# Antibody edits against a MarR family regulator from Ferrimonas

The target is a winged helix-turn-helix transcriptional regulator of the MarR family from Ferrimonas, or possibly one domain of it.

Target sequence: MELLRLEKLAQTAKHFDLELNINQLWAFIMVCRNEGISSSELMQQTGLTKATASRALRLLADKVDPHRDGYHMIELRHDPKDYRVRRAYLTTKGLEVRSALEQAMQ

The site is largely helical. One side runs from Lys8 to the loop residue Asp17, the other from Thr91 to Ala104, with His72 contributed by a further loop. The binder is an antibody Fv, whose heavy-chain and light-chain residues are marked HC and LC. Residues without either mark belong to the target, and numbering is sequential along each chain.

Starting design: VH: EVQLVESGGGLVQPGGSLRLSCAASGFTVSESALVWVRQAPGKGLEWVAFILGVNDLIYYADTMKGRFTISRDNSKNTLYLQMNSLRAEDTAVYYCTRRDLKRETQDVWGQGTLVTVSS VL: DIQMTQSPSSLSASVGDRVTITCSASSSVESVYWYQQKPGKSPKPWIYRTSNLESGVPSRFSGSGSGTDFTLTISSLQPEDFATYYCQHKYDFRQTFGQGTKVEIK

Folding the sequences together gives this model.
Amino acid sequence: MELLRLEKLAQTAKHFDLELNINQLWAFIMVCRNEGISSSELMQQTGLTKATASRALRLLADKVDPHRDGYHMIELRHDPKDYRVRRAYLTTKGLEVRSALEQAMQ
Amino acid sequence: EVQLVESGGGLVQPGGSLRLSCAASGFTVSESALVWVRQAPGKGLEWVAFILGVNDLIYYADTMKGRFTISRDNSKNTLYLQMNSLRAEDTAVYYCTRRDLKRETQDVWGQGTLVTVSS
Amino acid sequence: DIQMTQSPSSLSASVGDRVTITCSASSSVESVYWYQQKPGKSPKPWIYRTSNLESGVPSRFSGSGSGTDFTLTISSLQPEDFATYYCQHKYDFRQTFGQGTKVEIK
Repeated sequence: MELLRLEKLAQTAKHFDLELNINQLWAFIMVCRNEGISSSELMQQTGLTKATASRALRLLADKVDPHRDGYHMIELRHDPKDYRVRRAYLTTKGLEVRSALEQAMQ
Repeated sequence: EVQLVESGGGLVQPGGSLRLSCAASGFTVSESALVWVRQAPGKGLEWVAFILGVNDLIYYADTMKGRFTISRDNSKNTLYLQMNSLRAEDTAVYYCTRRDLKRETQDVWGQGTLVTVSS
Repeated sequence: DIQMTQSPSSLSASVGDRVTITCSASSSVESVYWYQQKPGKSPKPWIYRTSNLESGVPSRFSGSGSGTDFTLTISSLQPEDFATYYCQHKYDFRQTFGQGTKVEIK
């Protein structure tokens, strides 16, 4: 039953203590599918606003703000060809979360 | 209040089998990431196996592949390690431990159970 | 896959000494984790994601490093710090420990 797989997906996210809204989950999935995606590419492919995309990426990264940790699931690196562009890559934790979510869908 | 207690260790002959148990209290194995780690006498820590309780994602160290099986019984809130085809080099204290999700460390450890493989 | 080599394997030091333990990876890793183990006891988490102290770990401990080379430093060794310290690497739910560094009383 496909609803059982969706339940397993939700349980798996809860296991990692993830309290993501739909846009934040979508942003994470886009990084999983396209490591190295830029903030502007994310906006173009999802329709998210700049503010929403930026907040989602910060939540997924190491810090939400100077005082609060993010989920440590992505790393933002500067593009070597354009330092003003930052690209999102999965961390070791991000890869584990991806693997666990993929397992839940099987 | 959070506790892991291993049992089932003992003396076994080479080629034999043994099942270790790890009883959890204060949390549920079905909602936890759990690990077996062993330590041969006077030696360092060695990872054995991993299970993600929510969806049974399982991994083994290469040296145990095919001989050891990690499993759980949710009704007894217990983790198991089935060890087959035992060898002298499997002699160790076996720990079960829980992996913390935020810090990614193994934060709860049992006291360990000794397995001795000898003729 | 990735091997973690600690140096030294053992050391003798006096109370008040500065102690540095190294952990070298066979190829670049994102971060390492440190555990303390006293004789006859189970390991305790000590430092997470290279440089963050676990709750209750004294501020005389610190961790640093990147790439292949990581260190645990004790600024002024105390009697309760005599133990074996293990570094650990984790990737895709798999893990590898260093062989340990035993810190003994001189």

All structures here are computed, and every verdict on binding is a prediction drawn from them rather than a measurement.

## 1. HC N55Q/LC K90R

With HC N55Q/LC K90R, the candidate is a far poorer predicted binder than the starting design. HC Asn55, in CDR-H2, hydrogen-bonds to the Ala100 backbone and lies against Gln103, while LC Lys90 only grazes Thr92. Both replacements are larger, but the candidate has no reliable pose, and neither edit can be singled out. Both are dropped.

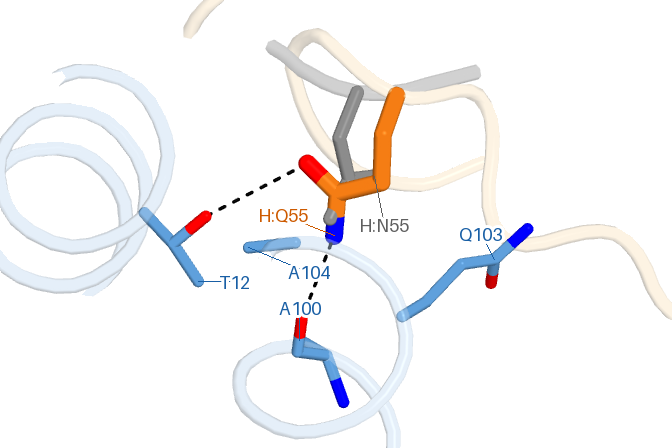
HC N55Q near Thr12, Ala100, Gln103 and Ala104, with the old side chain in gray, the new one in orange and target residues in blue. In every panel, a dashed line is a polar contact in that particular model; the text counts only contacts that most of the models share.

## 2. HC V54W

HC V54W is expected to make a much weaker binder. In the starting design, HC Val54 of CDR-H2 sits against Gln11, Thr12 and His15, and its backbone hydrogen-bonds to Lys8. A large indole may not fit this snug arrangement, although the model places the candidate too uncertainly to show it. The starting design stands.

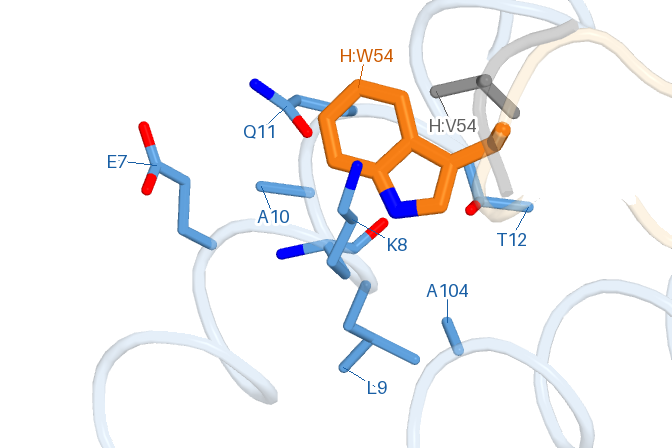
HC V54W laid onto the earlier design's pose, beside the target stretch from Glu7 to Thr12 and Ala104.

## 3. HC K102R

The HC K102R candidate is a far poorer predicted binder. HC Lys102, in CDR-H3, forms a salt bridge with Asp17. Arginine keeps the positive charge, yet no dependable pose emerges, perhaps because its broad guanidinium group needs a different geometry from lysine's compact amine. Lysine is retained.

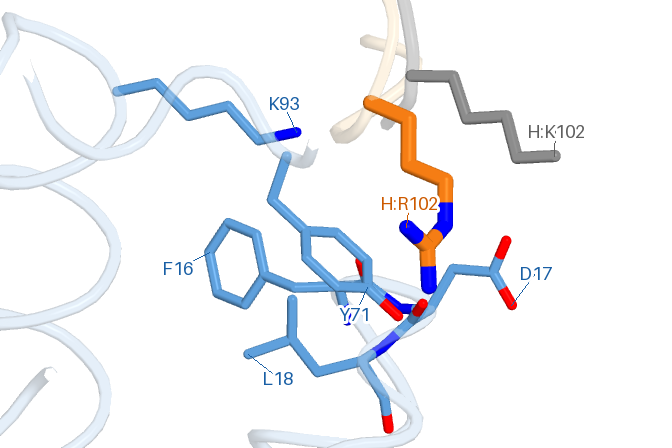
HC K102R laid onto the earlier design's pose, near Phe16, Asp17, Leu18, Tyr71 and Lys93.

## 4. HC N55Q/E104L

HC N55Q/E104L yields a better predicted binder and becomes the best design so far. HC Glu104, in CDR-H3, lies against Lys93 but also brings its negative charge close to Glu96. Leucine keeps the Lys93 contact without that repulsion, and the HC Lys102 backbone gains a hydrogen bond to Lys93.

HC Gln55 holds no steady contact in place of the asparagine's, and HC Val54 is now disengaged too. Relief of the charge repulsion is a plausible source of the gain, but the edits arrive together and share the credit.

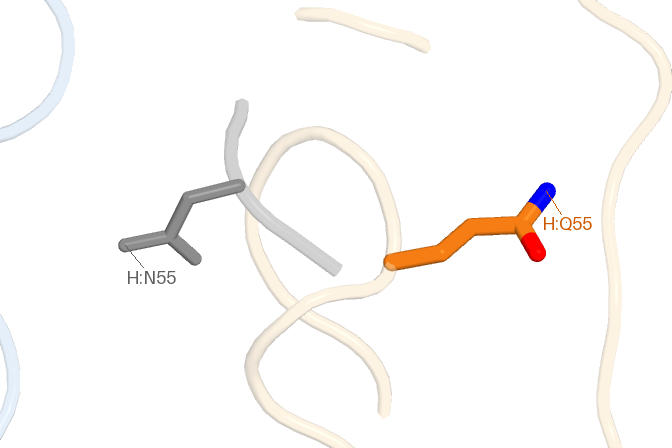
HC N55Q, with the old binder laid onto the new pose and no target residue close enough to be drawn.

## 5. HC D56G/L104E

Compared with this new best, HC D56G/L104E is expected to be a weaker binder. HC Asp56 of CDR-H2 has no steady contact, and glycine there merely brushes Gln103. The restored HC Glu104 still meets Lys93.

Contacts appear elsewhere with His15, Ser99 and Thr92, but HC Lys102 and LC Phe93 lose their backbone hydrogen bonds, and LC Tyr91 leaves Leu95. The result fits the idea that an acid is unwelcome near Glu96, though the glycine may also contribute. Neither edit is kept.

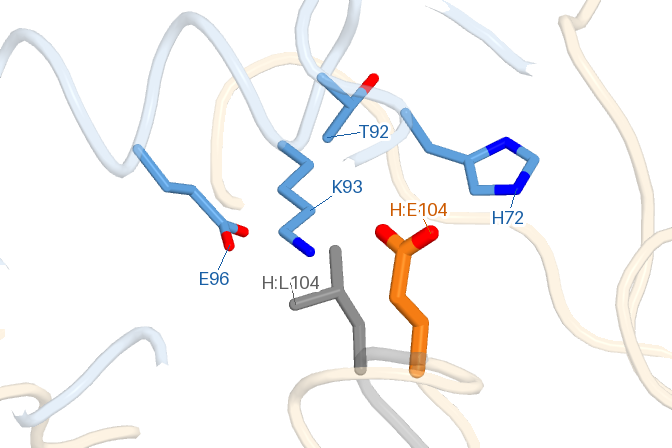
HC L104E near His72, Thr92, Lys93 and Glu96.

## 6. HC V54K/LC D92G

Combining HC V54K/LC D92G gives a far poorer predicted binder, and the pair is discarded. HC Val54 has no steady contact to lose, whereas LC Asp92, in CDR-L3, hydrogen-bonds through its backbone to Glu96. Glycine might loosen that loop, and lysine might sit badly near Lys8. Without a trustworthy pose, both explanations remain conjecture.

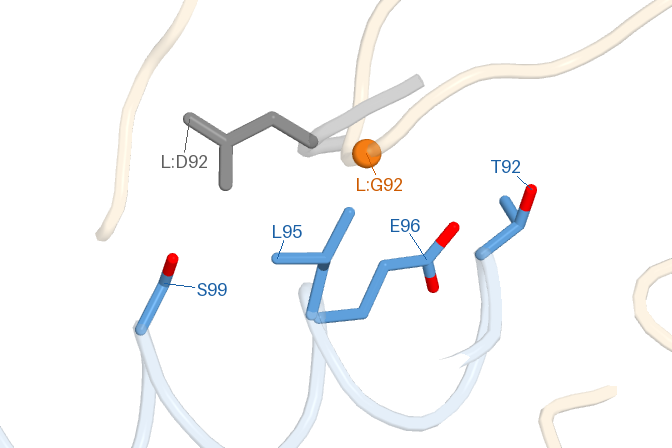
LC D92G near Thr92, Leu95, Glu96 and Ser99.

## 7. HC L101Y

HC L101Y leaves predicted binding about the same. HC Leu101, in CDR-H3, rests on His15 and Phe16. Tyrosine gives up His15 but keeps Phe16, packs against and hydrogen-bonds to Glu96, and bonds through its backbone to Lys93. LC Phe93 also reaches Ser99, while HC Lys102 loses its own bond to Lys93. The gains and losses appear to cancel, and leucine stays.

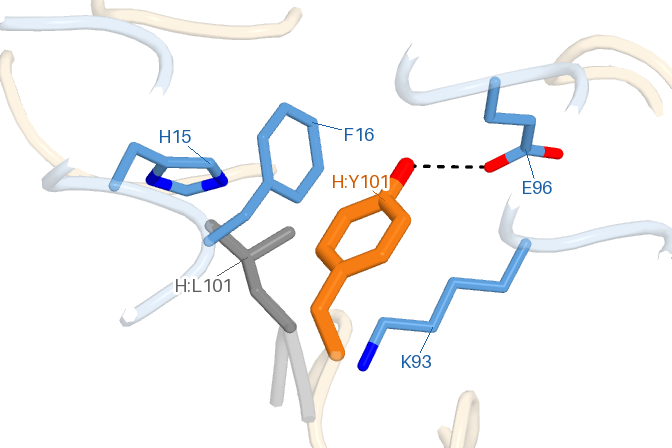
HC L101Y among His15, Phe16, Lys93 and Glu96.

## 8. LC R49T

A weaker binder is expected from LC R49T. LC Arg49, in CDR-L2, both lies against His72 and hydrogen-bonds to it. Threonine makes no lasting contact, probably because it is too short to reach this loop. Arginine is kept.

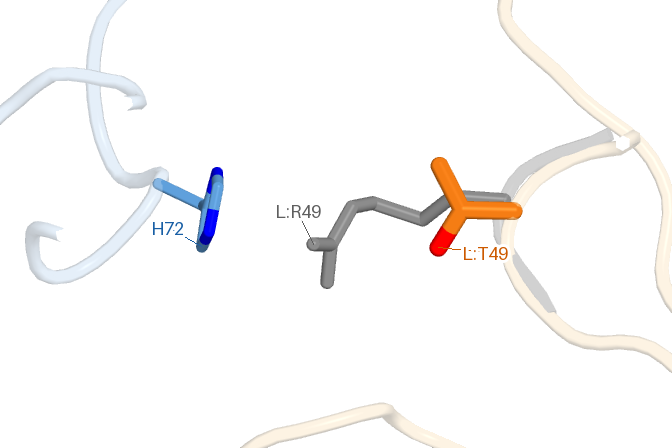
LC R49T beside His72.

## 9. LC E30D

With LC E30D, the candidate is neither a better nor a poorer predicted binder. LC Glu30, in CDR-L1, touches Thr91 and Thr92 and hydrogen-bonds to both the side chain and backbone of Thr92. The shorter aspartate loses Thr91 but preserves the Thr92 interactions, suggesting that these matter more. Glutamate carries forward.

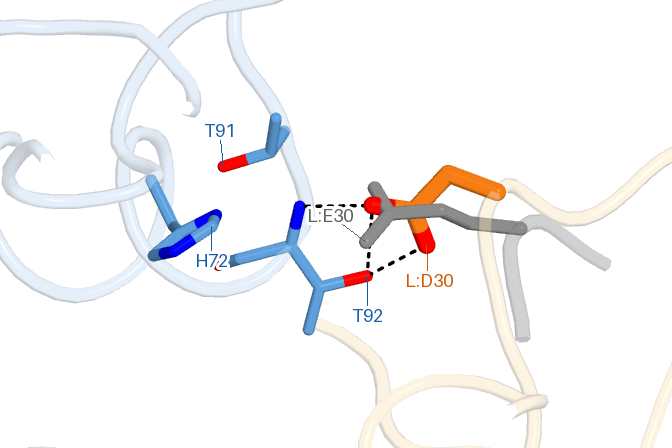
LC E30D near His72, Thr91 and Thr92.

## 10. HC L104P

HC L104P produces a much poorer predicted binder and is set aside. The leucine lies against Lys93, whereas the proline candidate cannot be placed with confidence. Proline has less reach, lacks a backbone amide hydrogen and restricts the chain, so it may distort CDR-H3. Removing the acid at this position evidently does not suffice.

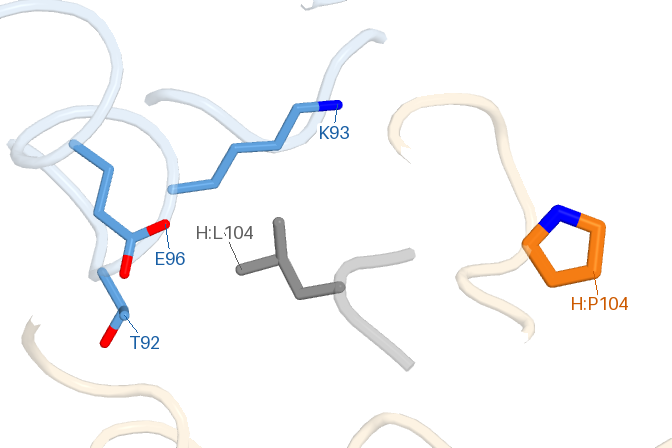
HC L104P laid onto the earlier design's pose, near Thr92, Lys93 and Glu96.

## 11. HC L57F/LC F93N

The HC L57F/LC F93N candidate is expected to be a far weaker binder. HC Leu57, in CDR-H2, makes only glancing contact with Gln103. LC Phe93, in CDR-L3, lies against Glu96 and hydrogen-bonds to it through the backbone. Replacing its ring with a small amide could remove useful packing, but added bulk at HC 57 could also interfere, and no reliable pose settles the matter. Neither edit survives.

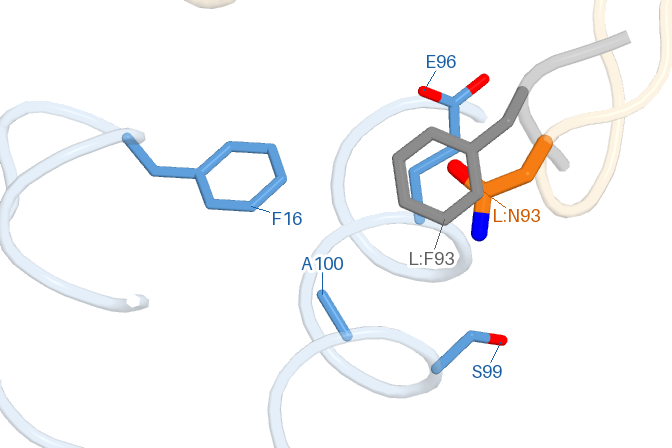
LC F93N near Phe16, Glu96, Ser99 and Ala100.

## 12. LC K90P/F93S

LC K90P/F93S makes a far poorer predicted binder and is not retained. LC Lys90 has little contact beyond a light touch on Thr92, but proline there could reshape CDR-L3. Serine meanwhile removes the ring that LC Phe93 sets against Glu96. The placement is too uncertain to separate these effects.

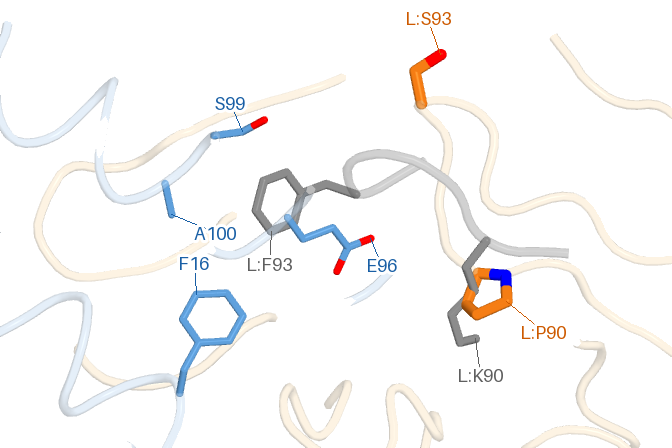
LC K90P/F93S laid onto the earlier design's pose, near Phe16, Glu96, Ser99 and Ala100.

## 13. HC V54W

HC V54W, now added to HC N55Q/E104L, is expected to give a stronger binder and becomes the best design so far. Where valine has no steady contact, tryptophan covers Thr12, His15 and Phe16 and hydrogen-bonds to Thr12. The indole suits this patch by offering both a broad surface and a hydrogen-bond donor.

The same edit fares very badly in candidate 2, where valine is already close against the helix. The intervening edits may have shifted CDR-H2 enough to make room, so the value of tryptophan depends on its background.

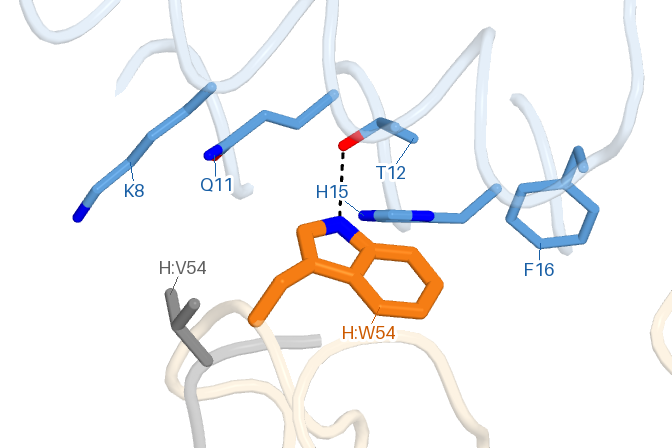
HC V54W near Lys8, Gln11, Thr12, His15 and Phe16.

## 14. HC R99Y

Adding HC R99Y gives a better predicted binder, which takes over as the best design so far. HC Arg99, in CDR-H3, forms a salt bridge with Glu96. Tyrosine replaces this with a hydrogen bond and packing against the same residue. HC Leu104 also gains contact with Thr92, while HC Trp54 loses Phe16. Close fit and a neutral donor seem to serve better here than an ion pair, perhaps because tyrosine is less flexible and easier to desolvate.

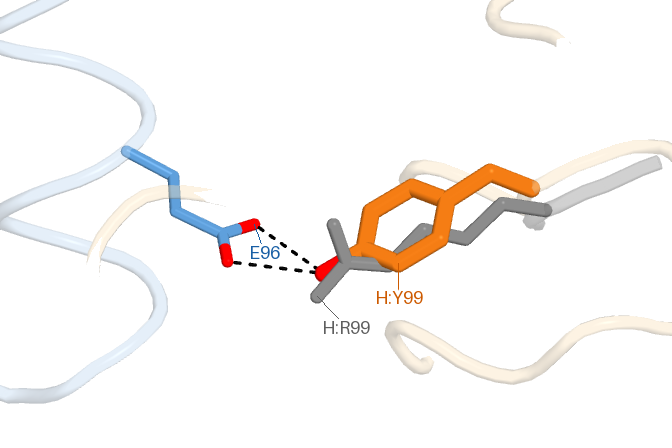
HC R99Y beside Glu96.

## 15. HC Y59D/LC F93A

With HC Y59D/LC F93A, a much weaker binder is expected, and both edits are dropped. HC Tyr59, in CDR-H2, only skims Ser99, but LC Phe93 packs against Phe16 and Glu96 and bonds to Glu96 through its backbone. Neither replacement holds a steady contact. HC Lys102 also loses its bond to Lys93, although HC Leu57 picks up Ser99. Loss of the LC Phe93 ring is the likelier cause, consistent with candidates 11 and 12, but it is never tested alone.

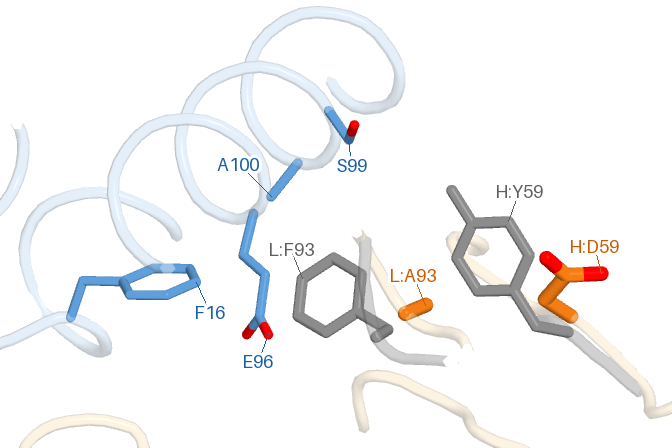
HC Y59D/LC F93A, with Phe16, Glu96, Ser99 and Ala100 of the target.

## 16. HC L101I

HC L101I results in a poorer predicted binder, so leucine remains. Isoleucine touches His15 and Phe16 just as leucine does, and these local contacts do not explain the decline. Elsewhere, HC Lys102 loses its hydrogen bond to Lys93, LC Arg49 its hydrogen bond to His72, and LC Phe93 its packing on Phe16. Branching next to the backbone, which both leucine and tyrosine lack, may shift CDR-H3 and disturb the wider fit.

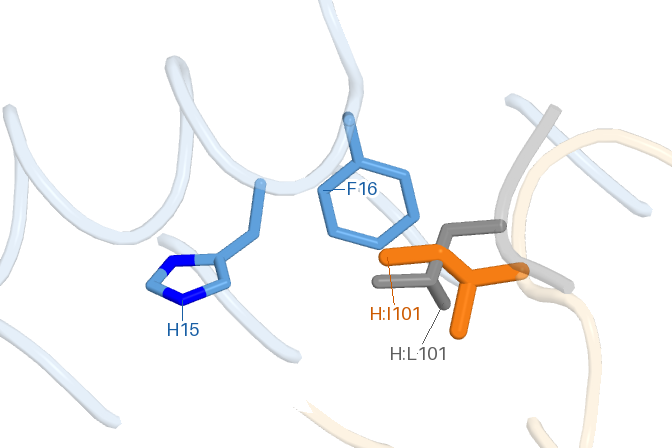
HC L101I beside His15 and Phe16.

## The final design and what the target favors

The best design overall is candidate 14, which carries HC V54W/N55Q/R99Y/E104L and an unchanged light chain. It is a far better predicted binder than the starting design, and its interface is modelled with confidence.

Final design: VH: EVQLVESGGGLVQPGGSLRLSCAASGFTVSESALVWVRQAPGKGLEWVAFILGWQDLIYYADTMKGRFTISRDNSKNTLYLQMNSLRAEDTAVYYCTRYDLKRLTQDVWGQGTLVTVSS VL: DIQMTQSPSSLSASVGDRVTITCSASSSVESVYWYQQKPGKSPKPWIYRTSNLESGVPSRFSGSGSGTDFTLTISSLQPEDFATYYCQHKYDFRQTFGQGTKVEIK

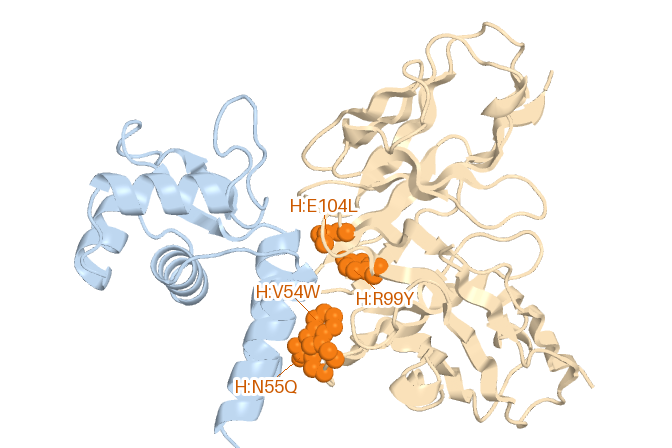
The whole final complex, with the target in pale blue, the binder in pale orange and side chains that differ from the start as orange spheres.

Along Thr12, His15 and Phe16, the predictions favor broad nonpolar contact: tryptophan at HC 54, provided HC N55Q/E104L is in place, and leucine or tyrosine at HC 101. In the final model, HC Gln55 hydrogen-bonds to Thr12 and the Ala100 backbone, though its separate contribution is unknown. Around Lys93 and Glu96, the favored side chains are uncharged: tyrosine at HC 99, leucine at HC 104 and, on less direct evidence, phenylalanine at LC 93. The polar anchors are lysine at HC 102 for Asp17, arginine at LC 49 for His72, and either acid at LC 30 for Thr92.

The predictions discourage proline at HC 104, isoleucine at HC 101, arginine at HC 102 and a short side chain at LC 49. From paired edits only, they also argue against an acid at HC 104, near Glu96, and against shrinking LC Phe93.